# Nanobody design against ferredoxin III

The target was ferredoxin III from Pseudomonadota, possibly a single domain of the protein.

Target sequence: MQTQTRDGRAWTPDYLLAIDARVCIGCGRCYKVCGRGVMTLMGVTDEDELVDPDEDDIERKVMALVDAGACIGCGACARVCPTNCQRHGAA

Starting nanobody, numbered sequentially along the chain: QVQLVESGGGLVQAGGSLRLSCAASGIEIRYIYMAWYRQDPGKQRALVARINILGSIKYDDSVKGRFTISRDNAKNTVHLQMNSLKPEDTAVYYCNAGYEYGPESYWGQGTQVTVSS

Folding the sequences together gives this model.
């Protein structure tokens, strides 16, 4: 769906297509600015299992793309991400 | 459009081997989980093997030591190597994929594996 600014200028959605969990540092900034449930925080065990981030035995946290269909392509997650872990583009 | 296409099924004698392949298009498999399920007539699909986005693997207990799941990111393909096949392994095998914990799930059309005595 094409979208417009308040005064009718077109802009092109830039959808979140991928998060590279090996590069992500788990800071959660993208989750905070999105609010649409497109990505979520997960814990990673020393055996590379994905678990609840509140588990005691996690090695690190990562963001994972979980509901790509909820993305409207606003680009906010790209602007706040401190690494090169995200890829954006056309749907 | 995401598509999963299975291949490699067939008829094999007990003790034999088959290698199933699932070629994905429309999505890069390194960002999604990949799995194999089986379906017996009249039953729900059951997990056989799953590999997560970080490479961690889980197997159904009945296939541990005999089946190996692997992925080839360069070819965008996941495989299931099936060794020491038994008649009870006879089923339709489905490739499954999706984002970790996401509501979206993609399925292939299935490939028949038949193991004769």
């Amino acid at each position: 769906m094409q979208t417009q600014t308040r005064d009718g200028r077109a802009w092109t959605p830039d959808y979140l297509l991928a998060i590279d969990a090996r590069v992500c540092i788990g800071c959660g900034r993208c989750y905070k600015v999105c609010g649409r449930g497109v990505m979520t925080l997960m814990g990673v065990t020393d055996e590379d299992e994905l678990v609840d981030p509140d588990e005691d035995d996690i090695e690190r946290k990562v963001m994972a793309l979980v509901d790509a269909g909820a993305c409207i392509g606003c680009g906010a997650c790209a602007r706040v991400c401190p690494t090169n872990c995200q890829r954006h583009g056309a749907a | 459009q995401v598509q999963l296409v299975e291949s490699g099924g067939g008829l094999v004698q007990a003790g034999g081997s088959l290698r199933l392949s699932c070629a994905a298009s429309g999505i890069e498999i390194r960002y999604i989980y990949m799995a194999w399920y089986r379906q017996d007539p009249g039953k729900q699909r059951a997990l056989v093997a799953r590999i997560n986005i970080l490479g961690s693997i889980k197997y159904d207990d009945s296939v541990k030591g005999r089946f190996t799941i692997s992925r080839d990111n360069a070819k965008n393909t996941v495989h299931l190597q099936m060794n020491s096949l038994k008649p009870e392994d006879t089923a339709v095998y489905y490739c499954n994929a999706g984002y970790e914990y996401g509501p979206e799930s993609y399925w292939g059309q299935g490939t028949q594996v038949t193991v004769s005595s």

All structures and binding changes here were computed, reflecting how a model judged each variant's interface, and none was measured.

## Trial 1: Ile53Val and Ser56Tyr

The CDR2 swaps Ile53Val and Ser56Tyr left predicted affinity essentially unchanged. The shorter Val53 lost isoleucine's contact with the target's Leu50, while its backbone formed a hydrogen bond to target Arg22. Tyr56 lay against the target's Asp48 and Glu49, as serine had, and also reached Glu47. The small gains and losses may have cancelled, and the starting design remained the parent sequence.

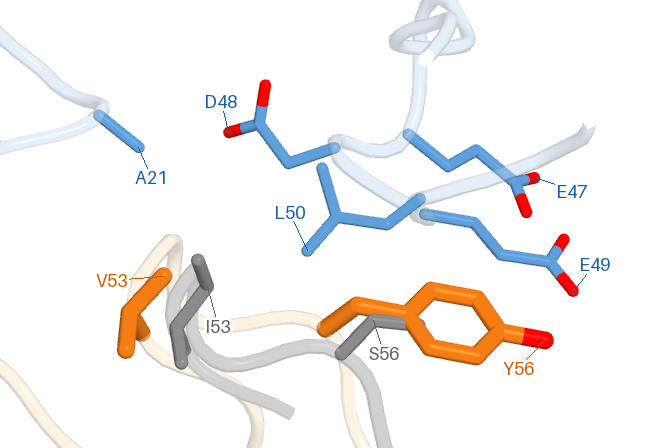
Ile53Val and Ser56Tyr near target Glu47, Asp48, Glu49 and Leu50, with old side chains in gray, new ones in orange and target residues in blue. Throughout, dashed lines are the polar contacts of just the one model drawn; the discussion ignores those that don't recur across predictions.

## Trial 2: Asn52Phe and Ser56Asn

With Asn52Phe and Ser56Asn in CDR2, predicted affinity decreased sharply, and the model could not place the nanobody reliably. In the parent, Asn52 had hydrogen-bonded to the backbone of the target's Asp48, with Ser56 resting alongside. A phenylalanine side chain cannot make that bond, a plausible cause, although the two swaps were not separated.

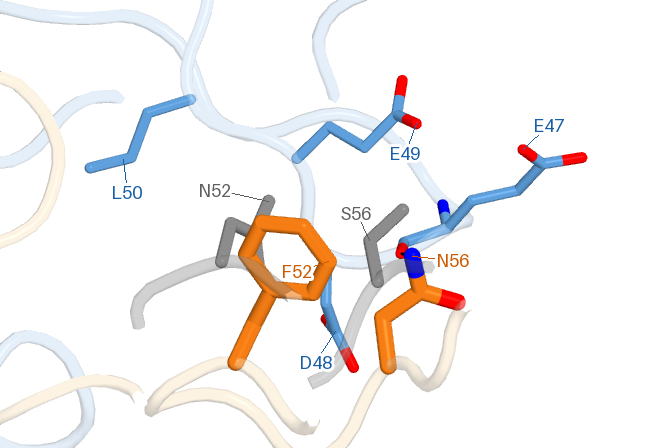
Asn52Phe and Ser56Asn beside the target's Glu47 to Leu50.

## Trial 3: Tyr99Ile and Glu100Met

Tyr99Ile and Glu100Met, both in CDR3, were expected to reduce affinity greatly. No dependable binding arrangement emerged. Tyr99 had covered the target's Leu65, Val66 and Ala68, while Glu100 had touched its Met42 and Leu50. Hydrophobic replacements might seem suited to such neighbors, so the old contacts did not explain the loss.

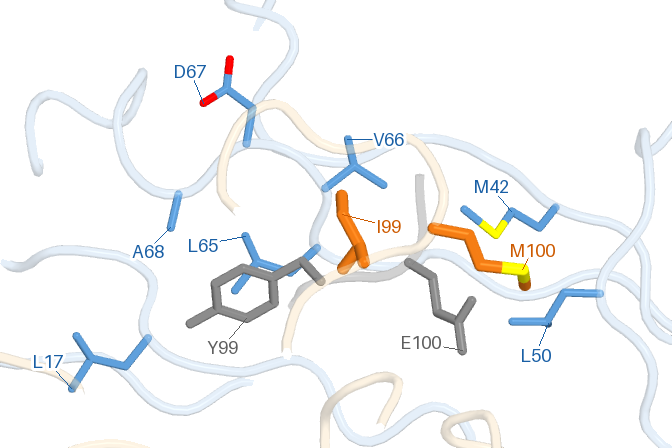
Tyr99Ile and Glu100Met overlaid on the parent's pose, near target Met42, Leu50, Leu65 and Val66.

## Trial 4: Tyr99His and Tyr101Lys

Predicted affinity increased with the CDR3 swaps Tyr99His and Tyr101Lys. The smaller ring of His99 stayed on the target's Leu65 and Val66 but no longer reached Ala68. Lys101 kept tyrosine's contact with target Met42 and gave up its hydrogen bond to the Leu50 backbone.

The new contacts appeared in CDR2, where the binder's Arg50 formed a salt bridge with target Glu49, Ser56 hydrogen-bonded to the same residue, and Ile53 met target Ala21. The benefit may have come from the nanobody seating differently, or from added positive charge near an acidic surface. Neither swap could be credited alone, and both entered the parent sequence.

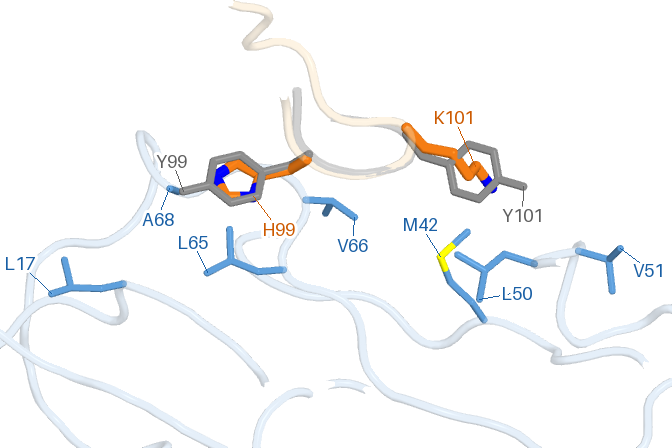
Tyr99His and Tyr101Lys with target Met42, Leu50, Leu65, Val66 and Ala68.

## Trial 5: Ile53Leu and Leu54Ile

Exchanging two CDR2 isomers, Ile53Leu and Leu54Ile, decreased predicted affinity. Ile53 had touched the target's Ala21, Leu50 and Ala64, but leucine retained only Leu50. At position 54, isoleucine kept target Ala21, Val44 and Asp48 while losing Arg22 and Leu50. The binder's Ser56 also lost its hydrogen bonds. Since size and hydrophobicity were unchanged, side-chain branching probably mattered to the fit.

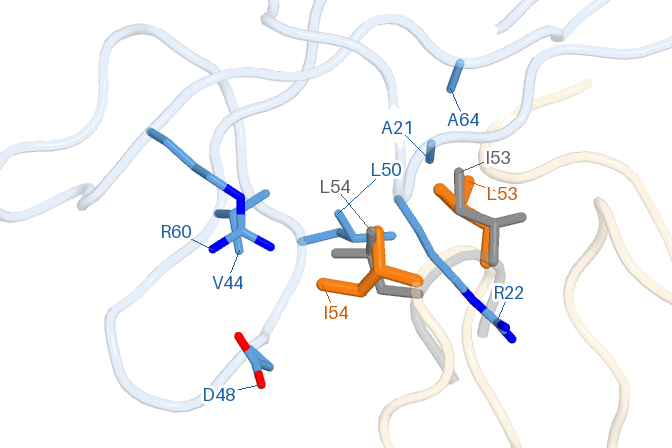
Ile53Leu and Leu54Ile among target Ala21, Arg22, Val44, Leu50 and Ala64.

## Trial 6: Arg30Lys and Asn52Leu

A large drop in predicted affinity followed Arg30Lys in CDR1 and Asn52Leu in CDR2. Arg30 had only grazed the target's Asp20, and lysine found no stable partner. Leu52 touched target Asp48 but could not reproduce asparagine's hydrogen bond to its backbone. The nanobody shifted, and its Ser56 lost the bonds to target Glu47 and Glu49. Together with trial 2, this suggested that the polar group of Asn52 helped position the loop.

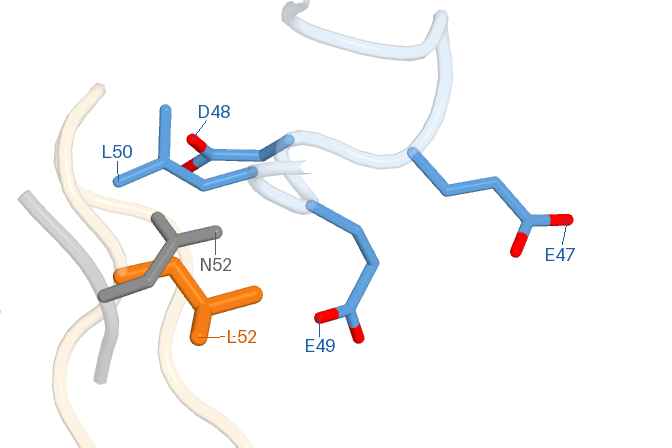
Asn52Leu next to target Glu47, Asp48, Glu49 and Leu50.

## Trial 7: Gly55Ala and Gly102Leu

Gly55Ala in CDR2 and Gly102Leu in CDR3 were expected to reduce affinity substantially. Ala55 lost glycine's faint contact with the target's Arg22, whereas Leu102 turned a marginal contact with target Val66 into closer packing. The nanobody moved, pulling its Leu54 off target Leu50 and its Ser56 off Glu47 and Asp48. The new side chains may have altered the loops' shapes at the expense of these contacts.

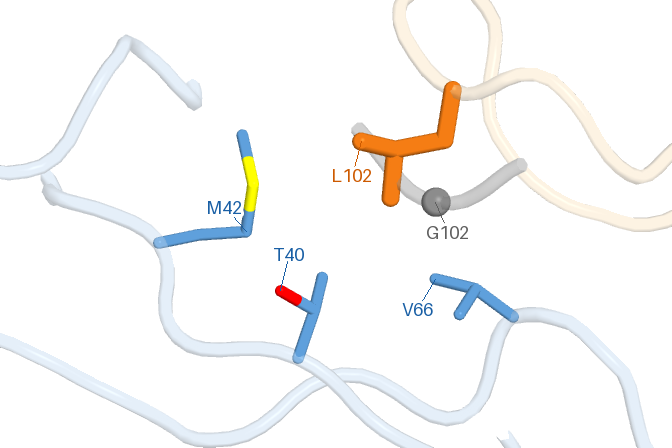
Gly102Leu near target Thr40, Met42 and Val66, with the parent overlaid on the variant's pose.

## Trial 8: Leu54Pro and Pro103Trp

Predicted affinity decreased steeply with Leu54Pro in CDR2 and Pro103Trp in CDR3, and the binding orientation became uncertain. Leu54 had nestled among the target's Ala21, Arg22, Val44, Asp48 and Leu50, while Pro103 had rested on target Asp67. Proline has less reach than leucine and restricts the backbone, and tryptophan adds considerable bulk, so either swap could have spoiled the fit.

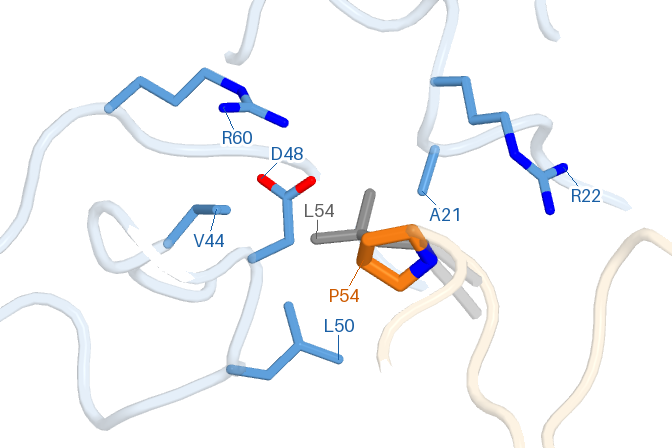
Leu54Pro overlaid on the parent's pose, among target Ala21, Arg22, Val44, Asp48 and Leu50.

## Trial 9: His99Val and Glu100Met

The CDR3 pair His99Val and Glu100Met caused a large decrease in predicted affinity. The model found no convincing complex to replace the one in which His99 met target Leu65 and Val66 and Glu100 met Met42 and Leu50. As in trial 3, a branched aliphatic residue at 99 came with methionine at 100. The loop may have needed the ring, the glutamate or both.

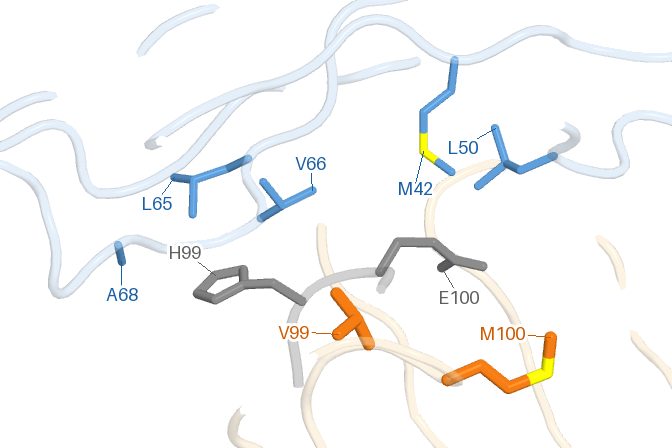
His99Val and Glu100Met overlaid on the parent's pose, with target Met42, Leu50, Leu65 and Val66.

## Trial 10: Arg30Asn and Ile53Glu

Arg30Asn in CDR1 and Ile53Glu in CDR2 were expected to reduce affinity. Position 30 traded a weak contact with the target's Asp20 for an equally weak one with Arg22. Glu53 merely brushed target Arg22 and Leu50, where isoleucine had sat against Ala21, Leu50 and Ala64, and the binder's Glu100 lost its packing too. A carboxylate probably suited that nonpolar patch poorly.

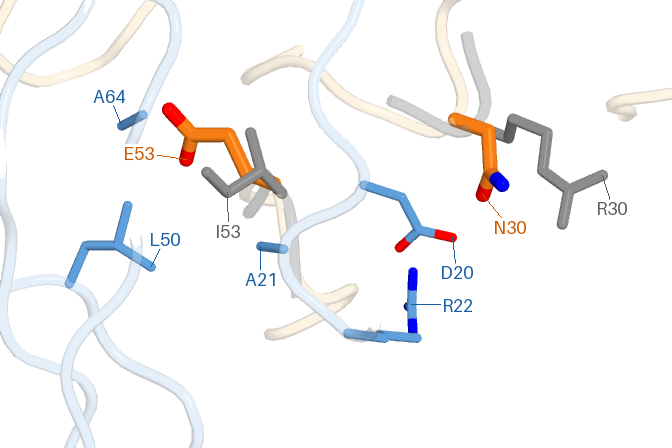
Arg30Asn and Ile53Glu near target Asp20, Ala21, Arg22, Leu50 and Ala64.

## Trial 11: Arg30Trp and Leu54Tyr

Introducing Arg30Trp in CDR1 and Leu54Tyr in CDR2 lowered predicted affinity markedly and left no trustworthy pose. Arg30 had been peripheral, but Leu54 had been closely surrounded by target residues, including Ala21, Val44 and Leu50. Tyrosine may have been too large for that space, though a contribution from tryptophan could not be excluded.

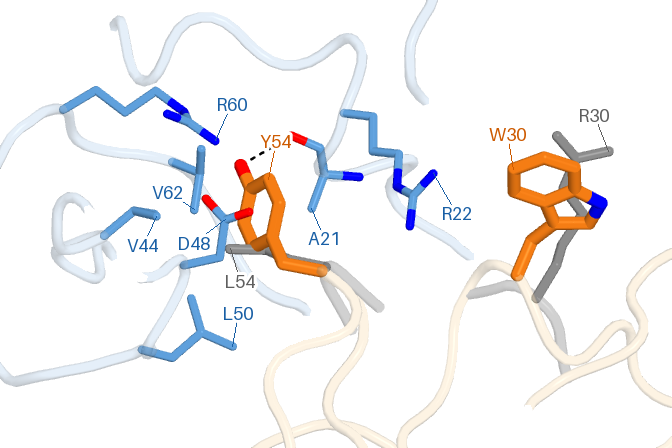
Arg30Trp and Leu54Tyr with target Ala21, Arg22, Val44, Asp48 and Leu50.

## Trial 12: Ser56Asn and Gly102Leu

With Ser56Asn in CDR2 and Gly102Leu in CDR3, predicted affinity decreased. Asn56 preserved serine's bond to the target's Glu47 backbone and its contact with Asp48, but not the hydrogen bond to Glu49. Leu102 again pressed against target Val66, while the binder's Glu100 left target Met42 and its Pro103 left Asp67. The added hydrophobic contact apparently did not offset these losses.

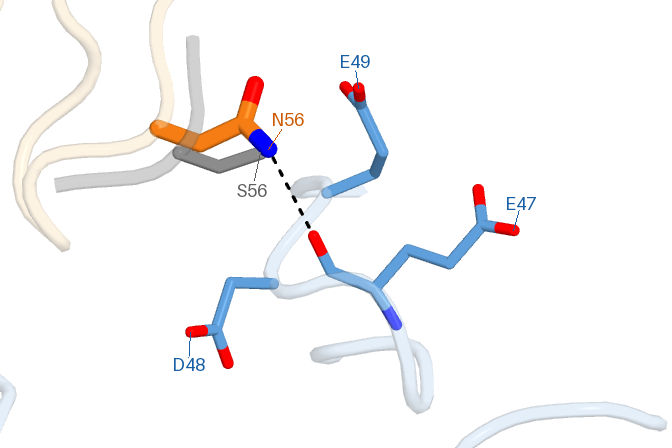
Ser56Asn beside target Glu47, Asp48 and Glu49.

## Trial 13: Tyr31Lys and Leu54Lys

Tyr31Lys in CDR1 and Leu54Lys in CDR2 were expected to reduce affinity severely. The model could not settle on a complex. Tyr31 had lain across the target's Ala18, Asp20 and Arg87, and Leu54 had filled the partly hydrophobic site around target Val44. Although both sites included an aspartate, each also held an arginine, and flexible, charged lysines probably replaced the original packing poorly.

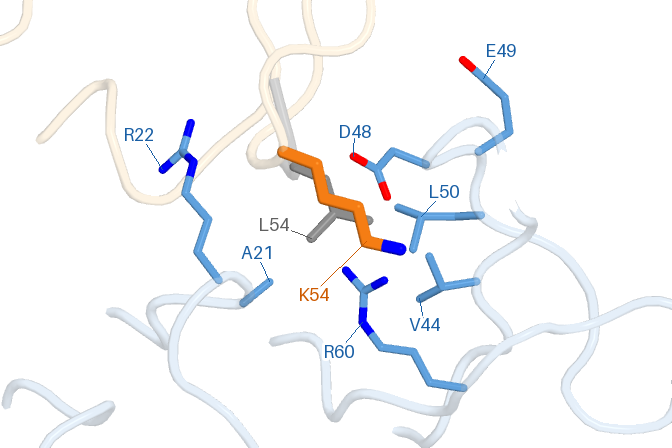
Leu54Lys overlaid on the parent's pose, near target Ala21, Arg22, Val44, Asp48 and Leu50.

## Trial 14: Tyr31Phe and Lys58Glu

Predicted affinity stayed about level with Tyr31Phe in CDR1 and Lys58Glu in CDR2. Phe31 kept tyrosine's contacts and added the target's Ile19, and the binder's Arg30 formed a salt bridge with target Asp20. Reversing the charge at 58 removed a salt bridge to target Glu49, which also lost its bonds to the binder's Arg50 and Ser56. A gain in one loop may have balanced a loss in the other, and the parent sequence was retained.

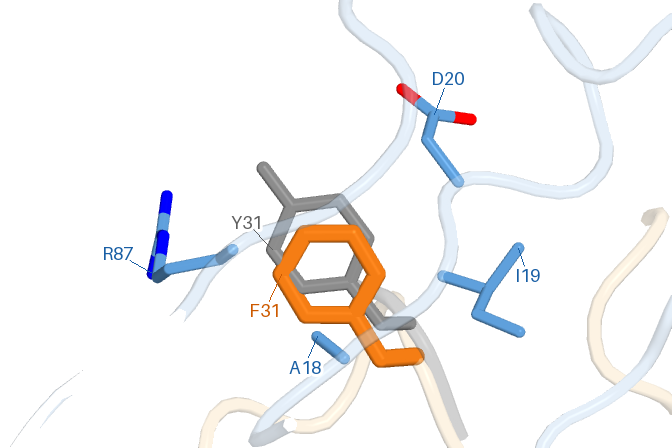
Tyr31Phe against target Ala18, Ile19, Asp20 and Arg87.

## Trial 15: Tyr31Phe and Gly55Asp

Pairing Tyr31Phe with the CDR2 swap Gly55Asp was expected to enhance affinity. Phe31 sat on the target's Ala18, Ile19 and Asp20, though no longer on Arg87, and the bridge from binder Arg30 to Asp20 reappeared. Where glycine had scarcely touched target Arg22, Asp55 formed a salt bridge. An unfavorable close approach between Arg22 and the binder's Arg71 also disappeared, while Leu54 lost contact with target Leu50.

Charge pairing plausibly gave aspartate an advantage that alanine had lacked in trial 7, but neither swap was tested alone. Both were carried into the parent sequence.

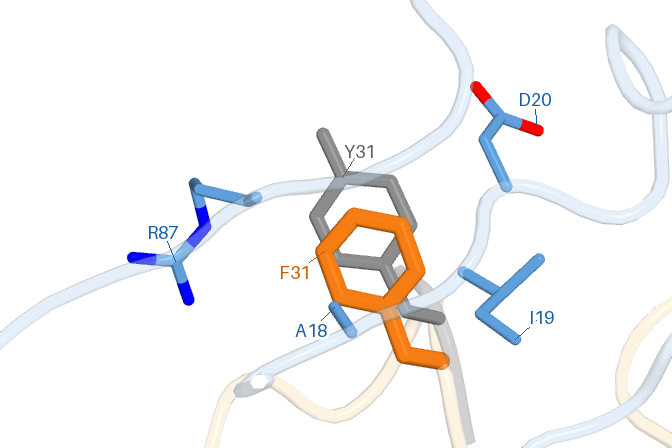
Tyr31Phe with the target's Ala18, Ile19, Asp20 and Arg87.

## Trial 16: Phe31Val and Gly102Arg

Phe31Val in CDR1 and Gly102Arg in CDR3 decreased predicted affinity. Val31 kept the target's Ala18 and reached Leu65 but lost Ile19 and Asp20, and the binder's Arg30 lost its salt bridge. Arg102 packed against target Val66 and paired with Asp67, which no longer touched the binder's Pro103. That new salt bridge seemingly could not compensate for the lost ring and neighboring contacts.

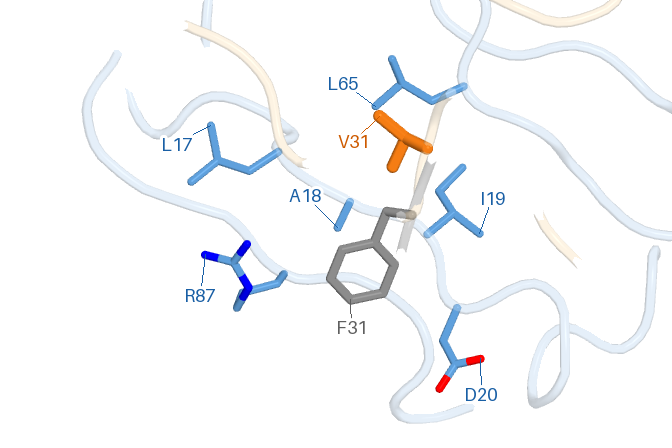
Phe31Val near target Ala18, Ile19, Asp20 and Leu65.

## Final design

The best design came from trial 15 and carried Tyr31Phe, Gly55Asp, Tyr99His and Tyr101Lys. Its predicted affinity was far higher than that of the starting nanobody, with moderate confidence in the modelled interface.

Final sequence: QVQLVESGGGLVQAGGSLRLSCAASGIEIRFIYMAWYRQDPGKQRALVARINILDSIKYDDSVKGRFTISRDNAKNTVHLQMNSLKPEDTAVYYCNAGHEKGPESYWGQGTQVTVSS

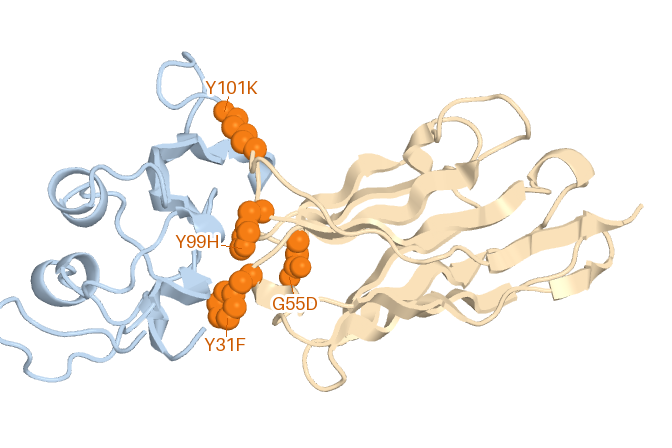
The whole final complex, with the target in pale blue, the nanobody in pale orange and side chains that differ from the start as orange spheres.

## What the target wanted from a binder

Because swaps always came in pairs, preferences at single positions were inferences. The predictions favored a closely fitted CDR2, with Ile53 and Leu54 covering the target's Ala21, Val44 and Leu50, and with Asn52 and Ser56 hydrogen-bonding to its acidic Glu47 to Glu49 stretch. Complementary charges surrounded this core: binder Asp55 faced target Arg22, Arg50 and Lys58 faced Glu49, Arg30 faced Asp20, and Glu28 faced Arg87.

On the flanks, the predictions favored an aromatic ring at binder position 31 over target Ala18 to Asp20, and His99 on target Leu65 and Val66, with Glu100 and Lys101 against Met42. They argued against hydrophobic residues at 52, a charge at 53 or 54, reshaping or enlarging Leu54, and bulky replacements for Gly102. Combining a branched aliphatic residue at 99 with methionine at 100 was also strongly disfavored.